# Substitutions in a nanobody against a PilZ domain-containing protein

The target is a PilZ domain-containing protein from Halalkalibacter.

Target sequence: MLKRYNRNESFRYEFGQPIKCDIYYEQITDGDRKIKSNAQTGAVINMSPKGLQIHLSTDFLEQNRVKEIECQVKLSSEDILTLNGQIVWRKAYLNGYLYGVFLGDENMEQVIIQELKKYSKSLLNQ

Starting nanobody, numbered sequentially along the chain: QVQLVESGGGSVQAGGSLRLSCAASGNTSSIDAFGWFRQAPGKEREGVAALFRDSGFTYYADSVKGRFTVSLDNAKNTVYLQMNSLKPEDTALYYCAAVEDIFEVGILRDEAFDYWGQGTQVTVSA

Structure prediction before any mutation:
């Protein structure tokens, strides 16, 4: 669904099939140490330079009161795209939850645009 | 349907403060996000701030970060915009907006919002 696609320089890409991703969050241990959670397997439903929509089959993020996540996903290259963001909404969906995630790193916006363009072009060669 | 009524506008000297209110009525339980927009004479309407209801996440235009604060009183279905350190360039007609079933994130685009108030004038003199 591309209804909000095509604003000037940015666009939202709806994936025809969801793209598998790994979701992590940070925990703060005693003192000044931070540890990364185990990976939670999810799916990216859509992506834009400023946001993600992801699906998880469990409510793990809600149960652990997670507000910020790291999402690792491969689109069209062998490189992992690592995206950090804040959960801004959560909705029940089928056998799980959809999460809206705001990406606040302006430096990554152009990277996301280029990766989405590569992905879109790779589909045309099929 | 949802109805939005803004109040709290007025005239103030530069450096002053104002607090805008937006009372929402009607079928408000389905509203997922609120936004504040403004339009100065001869300019396009621009997004100022947004608030996602469930997460409490707020997002601000760069021109107002650190000076403006958006908040929500769920019991009163009222959204506030606290405007501090006002400048003459903040002079505009300020609109409240709301949306049901949001599936976007990080957006200060007026196309993302379904319901709009009539606006309240803010005038900041030098």
């Amino acid at each position: 669904m591309l209804k909000r696609y095509n604003r000037n320089e940015s666009f939202r890409y709806e994936f025809g099939q969801p793209i598998k991703c790994d979701i992590y969050y940070e925990q703060i241990t005693d003192g000044d140490r931070k540890i990364k959670s185990n990976a939670q397997t999810g799916a990216v439903i859509n992506m834009s330079p400023k946001g993600l929509q992801i699906h998880l089959s469990t409510d793990f993020l809600e149960q652990n009161r997670v507000k910020e996540i790291e999402c690792q996903v491969k689109l069209s290259s062998e490189d992992i795209l690592t995206l950090n963001g804040q959960i801004v909404w959560r909705k029940a969906y089928l056998n799980g939850y959809l999460y809206g995630v705001f990406l606040g790193d302006e430096n990554m916006e152009q990277v996301i645009i280029q990766e989405l363009k590569k992905y879109s072009k790779s589909l045309l060669n099929q | 349907q949802v109805q939005l009524v803004e109040s709290g506008g007025g005239s103030v000297q530069a450096g002053g403060s104002l607090r805008l209110s937006c009372a929402a009525s009607g079928n408000t339980s389905s509203i997922d996000a609120f936004g504040w927009f403004r339009q100065a004479p001869g300019k396009e309407r621009e997004g100022v701030a947004a608030l996602f209801r469930d997460s409490g996440f707020t997002y601000y235009a760069d021109s107002v970060k650190g000076r403006f604060t958006v908040s929500l009183d769920n019991a009163k279905n009222t959204v506030y915009l606290q405007m501090n350190s006002l400048k003459p360039e903040d002079t505009a007609l300020y609109y409240c907006a709301a949306v049901e079933d949001i599936f976007e994130v990080g957006i200060l685009r007026d196309e993302a919002f379904d319901y709009w108030g009539q606006g309240t004038q803010v005038t900041v003199s030098a």

Every structure and binding change here is a computer model's prediction, not a measurement.

## Step 1: I102E

The binder's I102, in CDR3, only grazes the target's W89 and K91. I102E ranks worse, and the starting design remains the running best. The model cannot place the variant confidently on the target. Glutamate could in principle pair with K91, but a charge may be costly beside the largely nonpolar ring of W89.

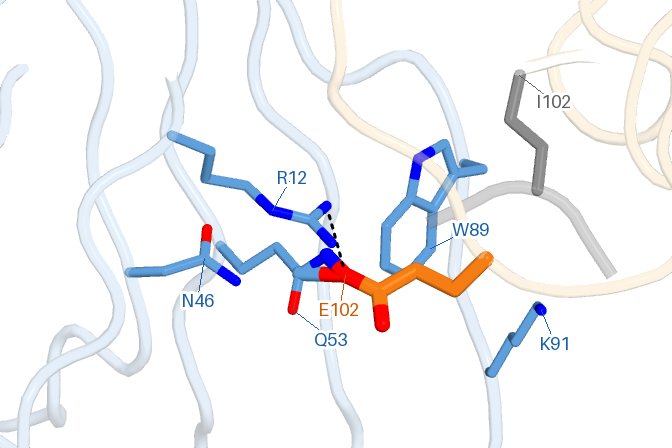
I102E near the target's W89 and K91, with the old side chain in gray, the new one in orange and target residues in blue. The close-ups each come from a single predicted structure, whose polar contacts are dashed; only those that persist from model to model count as bonds in the text.

## Step 2: G106F

G106, also in the binder's CDR3, has no side chain and makes only glancing contact with the target's K50 and F102. G106F is predicted to boost binding greatly and becomes the running best.

The new ring packs against K50, while the binder's V105 loses its contact with the target's W89. Lysine has a long hydrocarbon stem beneath its charge, and the phenylalanine probably covers surface that glycine left bare.

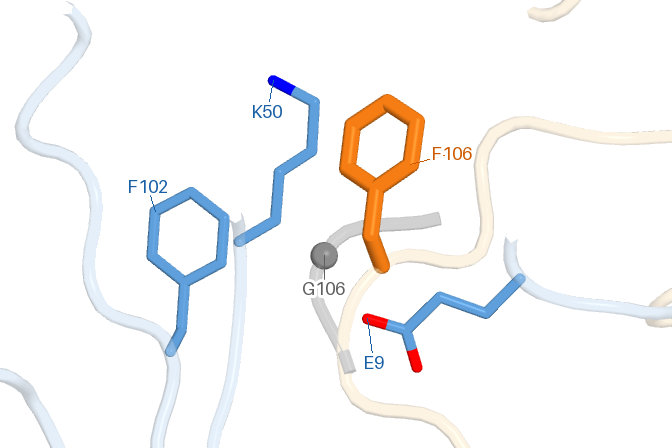
G106F with the target's E9, K50 and F102.

## Step 3: F103P and E104D

In CDR3, the binder's F103 packs against the target's K91 and L98 and makes a backbone hydrogen bond to Q53. Its neighbor E104 makes one to the target's W89. With F103P and E104D together, the design is far inferior by the score, and both are dropped.

The nanobody shifts, P103 finds no stable contact, and D104 forms a salt bridge with the target's R12. Proline restricts the backbone and lacks an amide hydrogen, so it may disrupt the loop's hydrogen bonding, although the effects of the two substitutions cannot be separated.

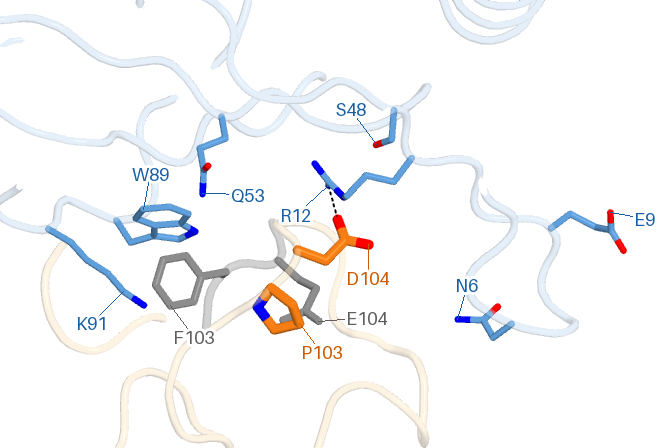
F103P and E104D with the target's R12, Q53, W89 and K91.

## Step 4: D101T

The binder's D101, in CDR3, lies just within reach of the target's K91. D101T ranks far worse than the running best and yields no reliable binding pose. So light a contact hardly explains the loss. The aspartate may attract the lysine from a distance or help shape CDR3.

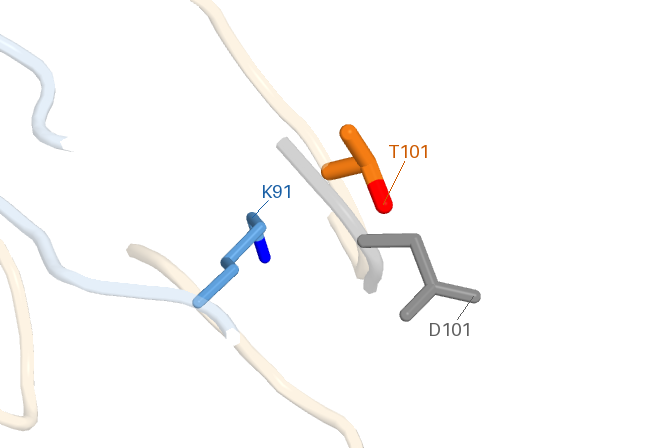
D101T, overlaid on the earlier design's pose, with the target's K91.

## Step 5: D32K

D32, in the binder's CDR1, forms a salt bridge with the target's K91. Reversing its charge with D32K is predicted to diminish binding, so aspartate stays. The new lysine has no lasting contact with the target, as might be expected when an attracting pair becomes two positive charges.

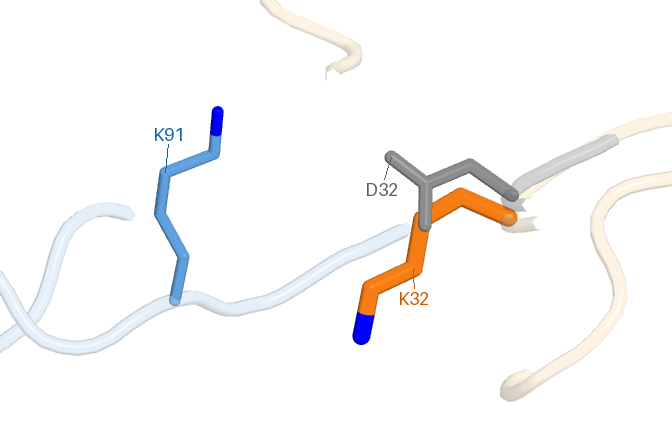
D32K with the target's K91.

## Step 6: F57N

The binder's F57, in CDR2, rests against Q86, V88 and F102 on the target's strands. F57N ranks far worse and is discarded. No confident arrangement of the complex emerges. A small, polar amide is probably a poor replacement for a broad ring on this mostly hydrophobic patch.

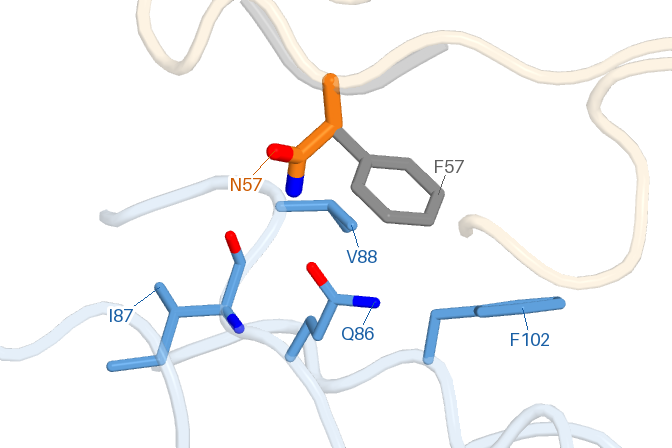
F57N, overlaid on the earlier design's pose, with the target's Q86, V88 and F102.

## Step 7: F57T

F57T puts threonine in place of the same binder ring that covers the target's Q86, V88 and F102. By the score, it is far inferior to the running best, which keeps F57. The pose is again uncertain. Threonine offers a methyl group, but it is likely too short to span the patch.

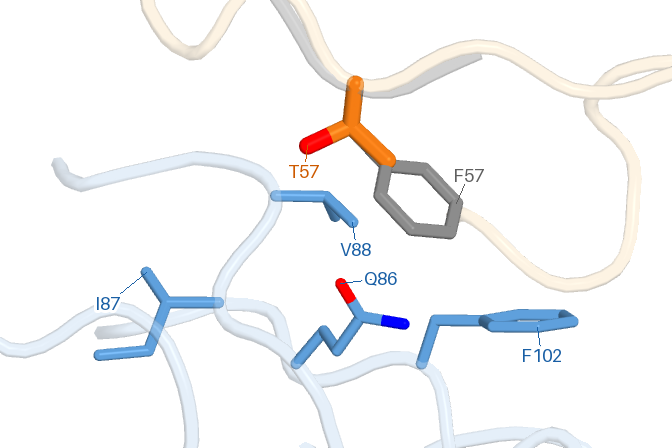
F57T, overlaid on the earlier design's pose, with the target's Q86, V88 and F102.

## Step 8: R109V

The binder's R109, in CDR3, lies against the target's N8 and E9 and hydrogen-bonds to the backbone of N8. R109V ranks worse and is not kept.

Valine retains only the packing against E9, and the nanobody shifts. The binder's F106 leaves the target's K50. The binder's E104 gains a hydrogen bond to the target's Y5 and packing against R12, but also approaches the like-charged E14. Arginine's reach and hydrogen bonding may help hold the loop in position.

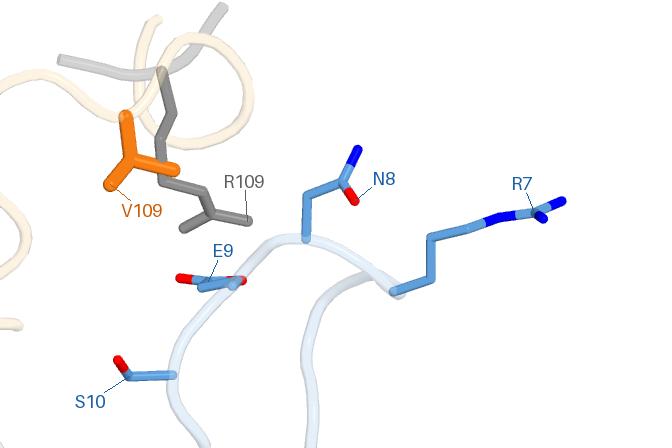
R109V with the target's R7, N8, E9 and S10.

## Step 9: V105W

The binder's V105, in CDR3, nestles among the target's G51, V88, G100, V101 and F102. V105W is predicted to diminish binding sharply, leaving the running best unchanged. The model finds no convincing pose. The two target glycines probably create a shallow hollow that fits valine but cannot hold tryptophan's double ring.

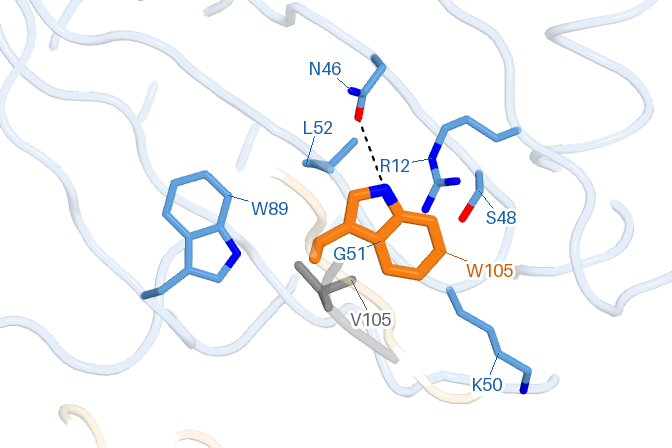
V105W with the target's K50, G51, L52 and W89.

## Step 10: F57I and R109V

This step pairs F57I, where the binder meets the target's Q86, V88 and F102, with R109V, where it meets N8 and E9. The pair ranks far worse, and neither substitution is carried forward.

I57 reaches only V88, and V109 just brushes E9. R109V alone was a smaller setback, which suggests that F57I adds to the cost. Hydrophobic character seems insufficient at position 57 without the ring's breadth.

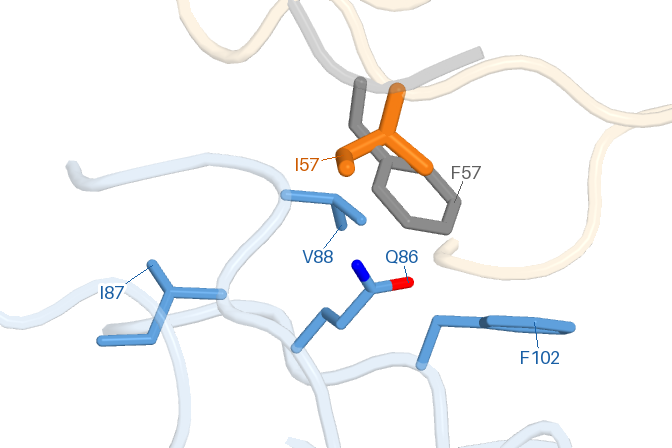
F57I with the target's Q86, V88 and F102.

## Step 11: F52Y and F103Q

The binder's F52, in CDR2, packs against the target's V88 and W89. Its F103 lies on the target's K91 and L98, with a backbone hydrogen bond to Q53. Combining F52Y and F103Q gives a design that is superior by the score and becomes the running best.

Y52 keeps both contacts. Q103 gives up the ring's packing but makes backbone hydrogen bonds to both R12 and Q53 of the target. The binder's F106 gains contact with the target's F102, while its D32 loses the salt bridge to K91 and its V105 loses contact with V88. The added hydrogen bond and packing may outweigh these losses, but neither substitution can be credited alone.

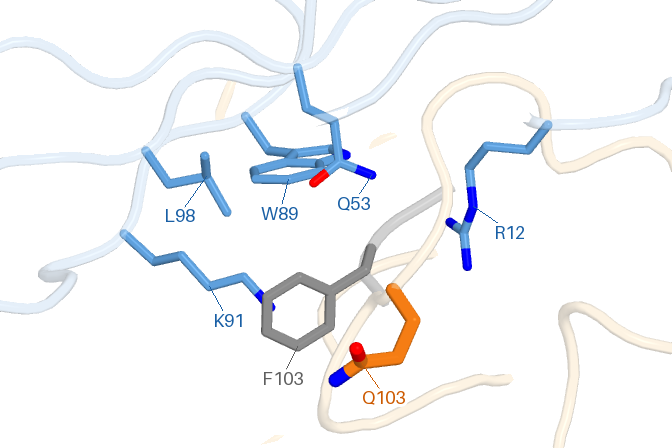
F103Q with the target's R12, Q53, W89, K91 and L98.

## Step 12: F106L

The binder's F106 now touches both K50 and F102 of the target. F106L ranks worse, so phenylalanine stays. Leucine reaches the same two residues, but the binder's Q103 loses its backbone hydrogen bond to the target's Q53. The flat ring may fill this space better and steady the rest of CDR3.

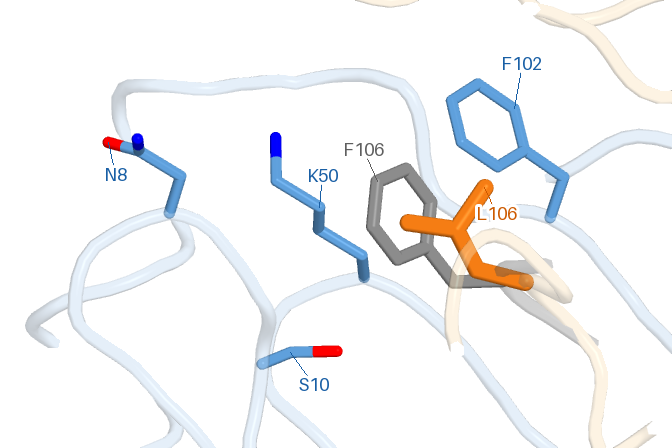
F106L with the target's K50 and F102.

## Step 13: Y52R

Y52 of the binder sits against the target's V88 and W89. A large drop in binding is predicted for Y52R, and it is set aside. The variant has no dependable pose. Arginine can stack on tryptophan, but here it probably brings a flexible, charged group into a nonpolar contact.

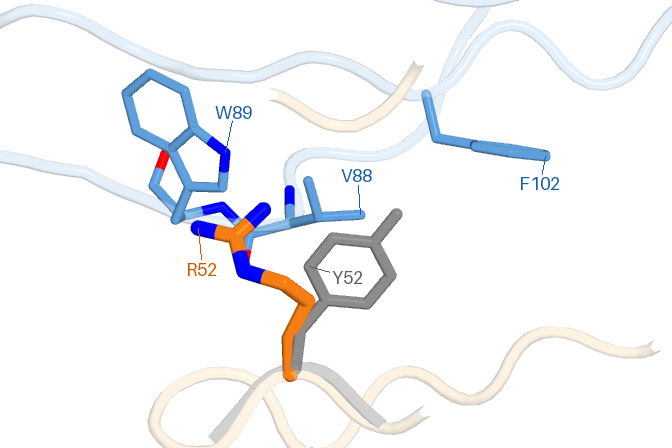
Y52R, overlaid on the earlier design's pose, with the target's V88, W89 and F102.

## Step 14: L108V

The binder's L108, in CDR3, has no consistent contact with the target. L108V ranks far worse, and the running best keeps its leucine.

Valine makes no steady contact either, though the binder's Q103 loses its backbone hydrogen bond to the target's R12. Direct contacts at position 108 do not explain the result. Leucine may support the loop's shape from within the nanobody.

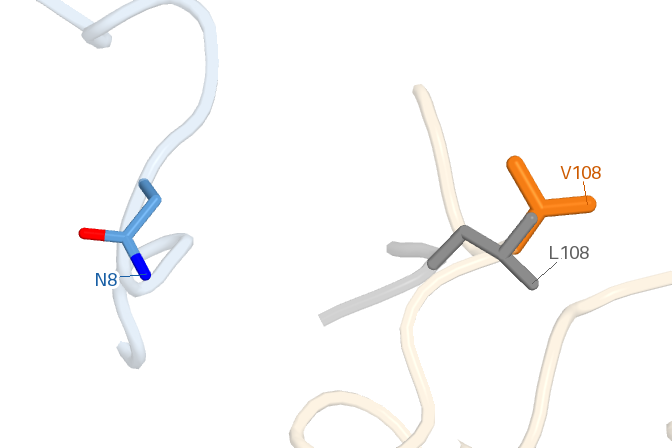
L108V with the target's N8.

## Step 15: F106I and R109N

In the running best, the binder's F106 packs against the target's K50 and F102, and its R109 against E9. The variant with F106I and R109N is inferior by the score, so both are dropped.

I106 has no stable contact, and N109 only skims the target's Y5 and E9. The binder's Q103 trades its backbone hydrogen bonds with R12 and Q53 for one with the target's N46. Salt bridges form from the binder's D32 and D54 to the target's K91 and R90, respectively. They apparently do not offset the lost CDR3 contacts, and either substitution could be responsible.

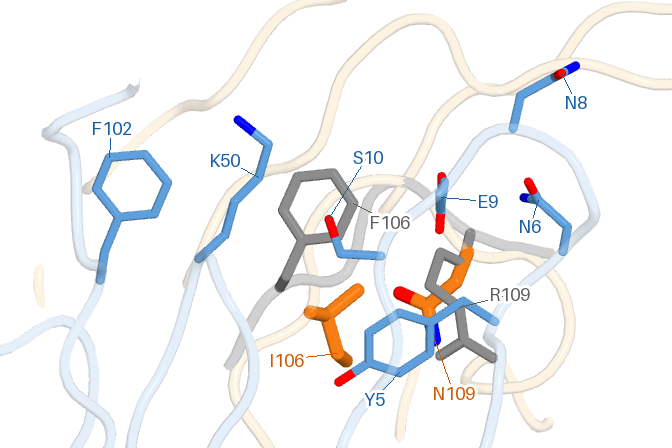
F106I and R109N with the target's Y5, E9, K50 and F102.

## Step 16: Y59L

The binder's Y59, in CDR2, leans on the target's F102. Y59L is predicted to boost binding and becomes the running best.

Leucine keeps that contact, and the binder's E104 gains a salt bridge with the target's R12. The smaller hydrophobic side chain may let CDR3 settle more favorably, although the link between these changes is uncertain.

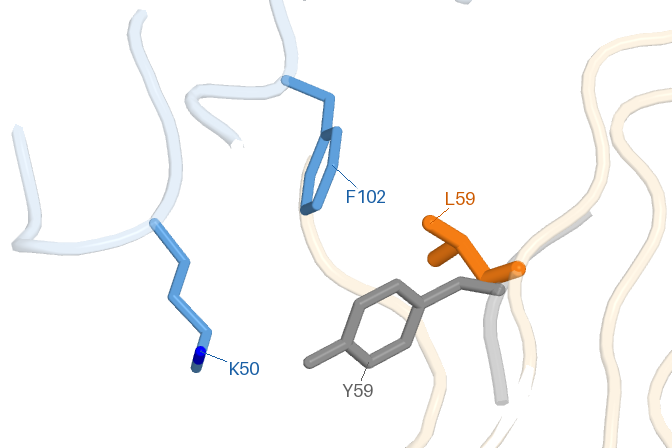
Y59L with the target's K50 and F102.

## Step 17: Y52I

Y52I replaces the binder's ring against the target's V88 and W89 with a branched side chain. It ranks worse than the running best and is not retained.

Isoleucine still touches both residues, but the binder's V105 loses packing against the target's Q53, and its F106 loses the target's F102. The ring at position 52 may therefore help position CDR3 as well.

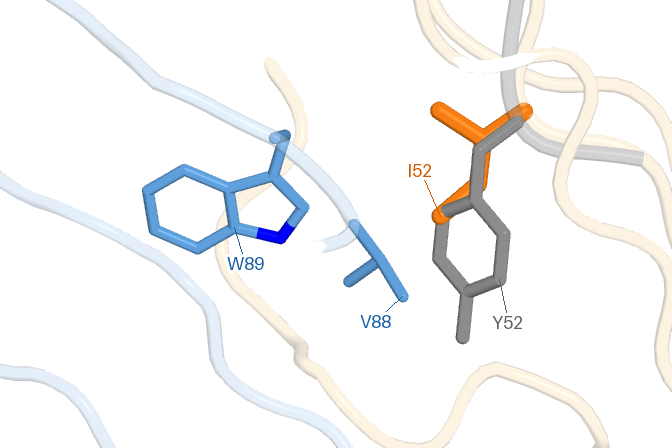
Y52I with the target's V88 and W89.

## Step 18: Y52L

Y52L places leucine where the binder's tyrosine meets the target's V88 and W89. The result is far inferior by the score, and tyrosine stays.

Leucine keeps both contacts, but the binder's S55 no longer packs against V88, and its Q103 loses the backbone hydrogen bond to the target's R12. As with isoleucine, reaching the same residues seems not to replace the ring's shape.

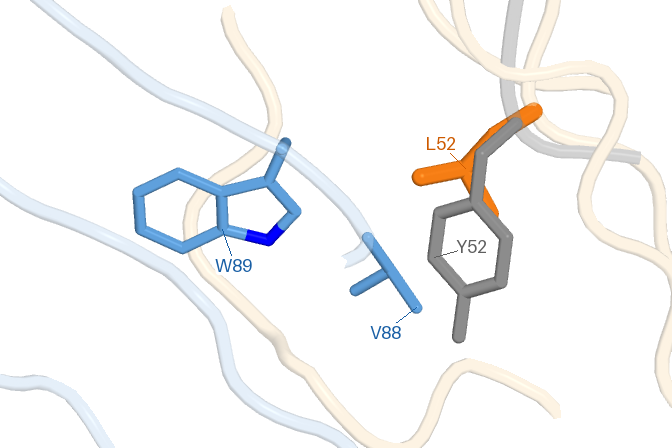
Y52L with the target's V88 and W89.

## The final design

The best design overall comes from step 16 and carries F52Y, Y59L, F103Q and G106F. It ranks far better than the start, and its interface is predicted with confidence.

Final sequence: QVQLVESGGGSVQAGGSLRLSCAASGNTSSIDAFGWFRQAPGKEREGVAALYRDSGFTLYADSVKGRFTVSLDNAKNTVYLQMNSLKPEDTALYYCAAVEDIQEVFILRDEAFDYWGQGTQVTVSA

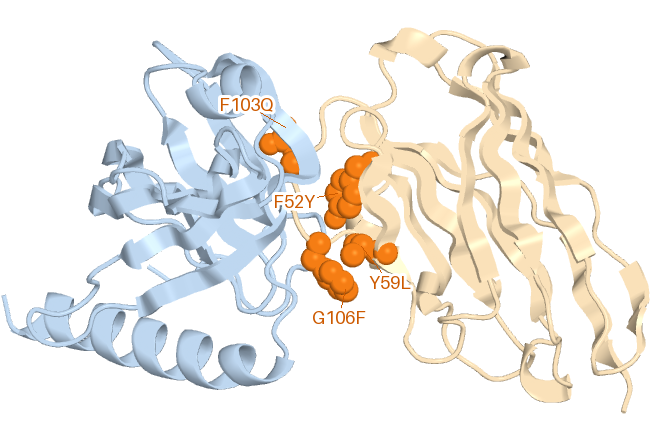
The final complex, with the target in pale blue, the binder in pale orange and the side chains that differ from the start as orange spheres.

## What this target wants from a binder

The predictions favor hydrophobic cover for the target's V88, W89 and F102. In the binder's CDR2, that means aromatic rings at positions 52 and 57 and leucine at 59, with S55 hydrogen-bonding to the backbone of V88. In CDR3, they favor a compact valine at 105 against the target's G51 and G100, and phenylalanine at 106 against its K50 and F102.

Polar contacts complete the modelled interface. The binder's I102, Q103 and E104 make backbone hydrogen bonds with the target's K91, R12, Q53 and W89, while the acidic D101 and E104 form salt bridges with K91 and R12, respectively.

The predictions argue against replacing the rings at binder positions 52, 57 and 106 with the non-aromatic residues tried, placing tryptophan at 105, or introducing glutamate at 102 or lysine at 32. They also favor keeping D101, L108 and R109, since even residues with little direct contact may help hold CDR3 in place.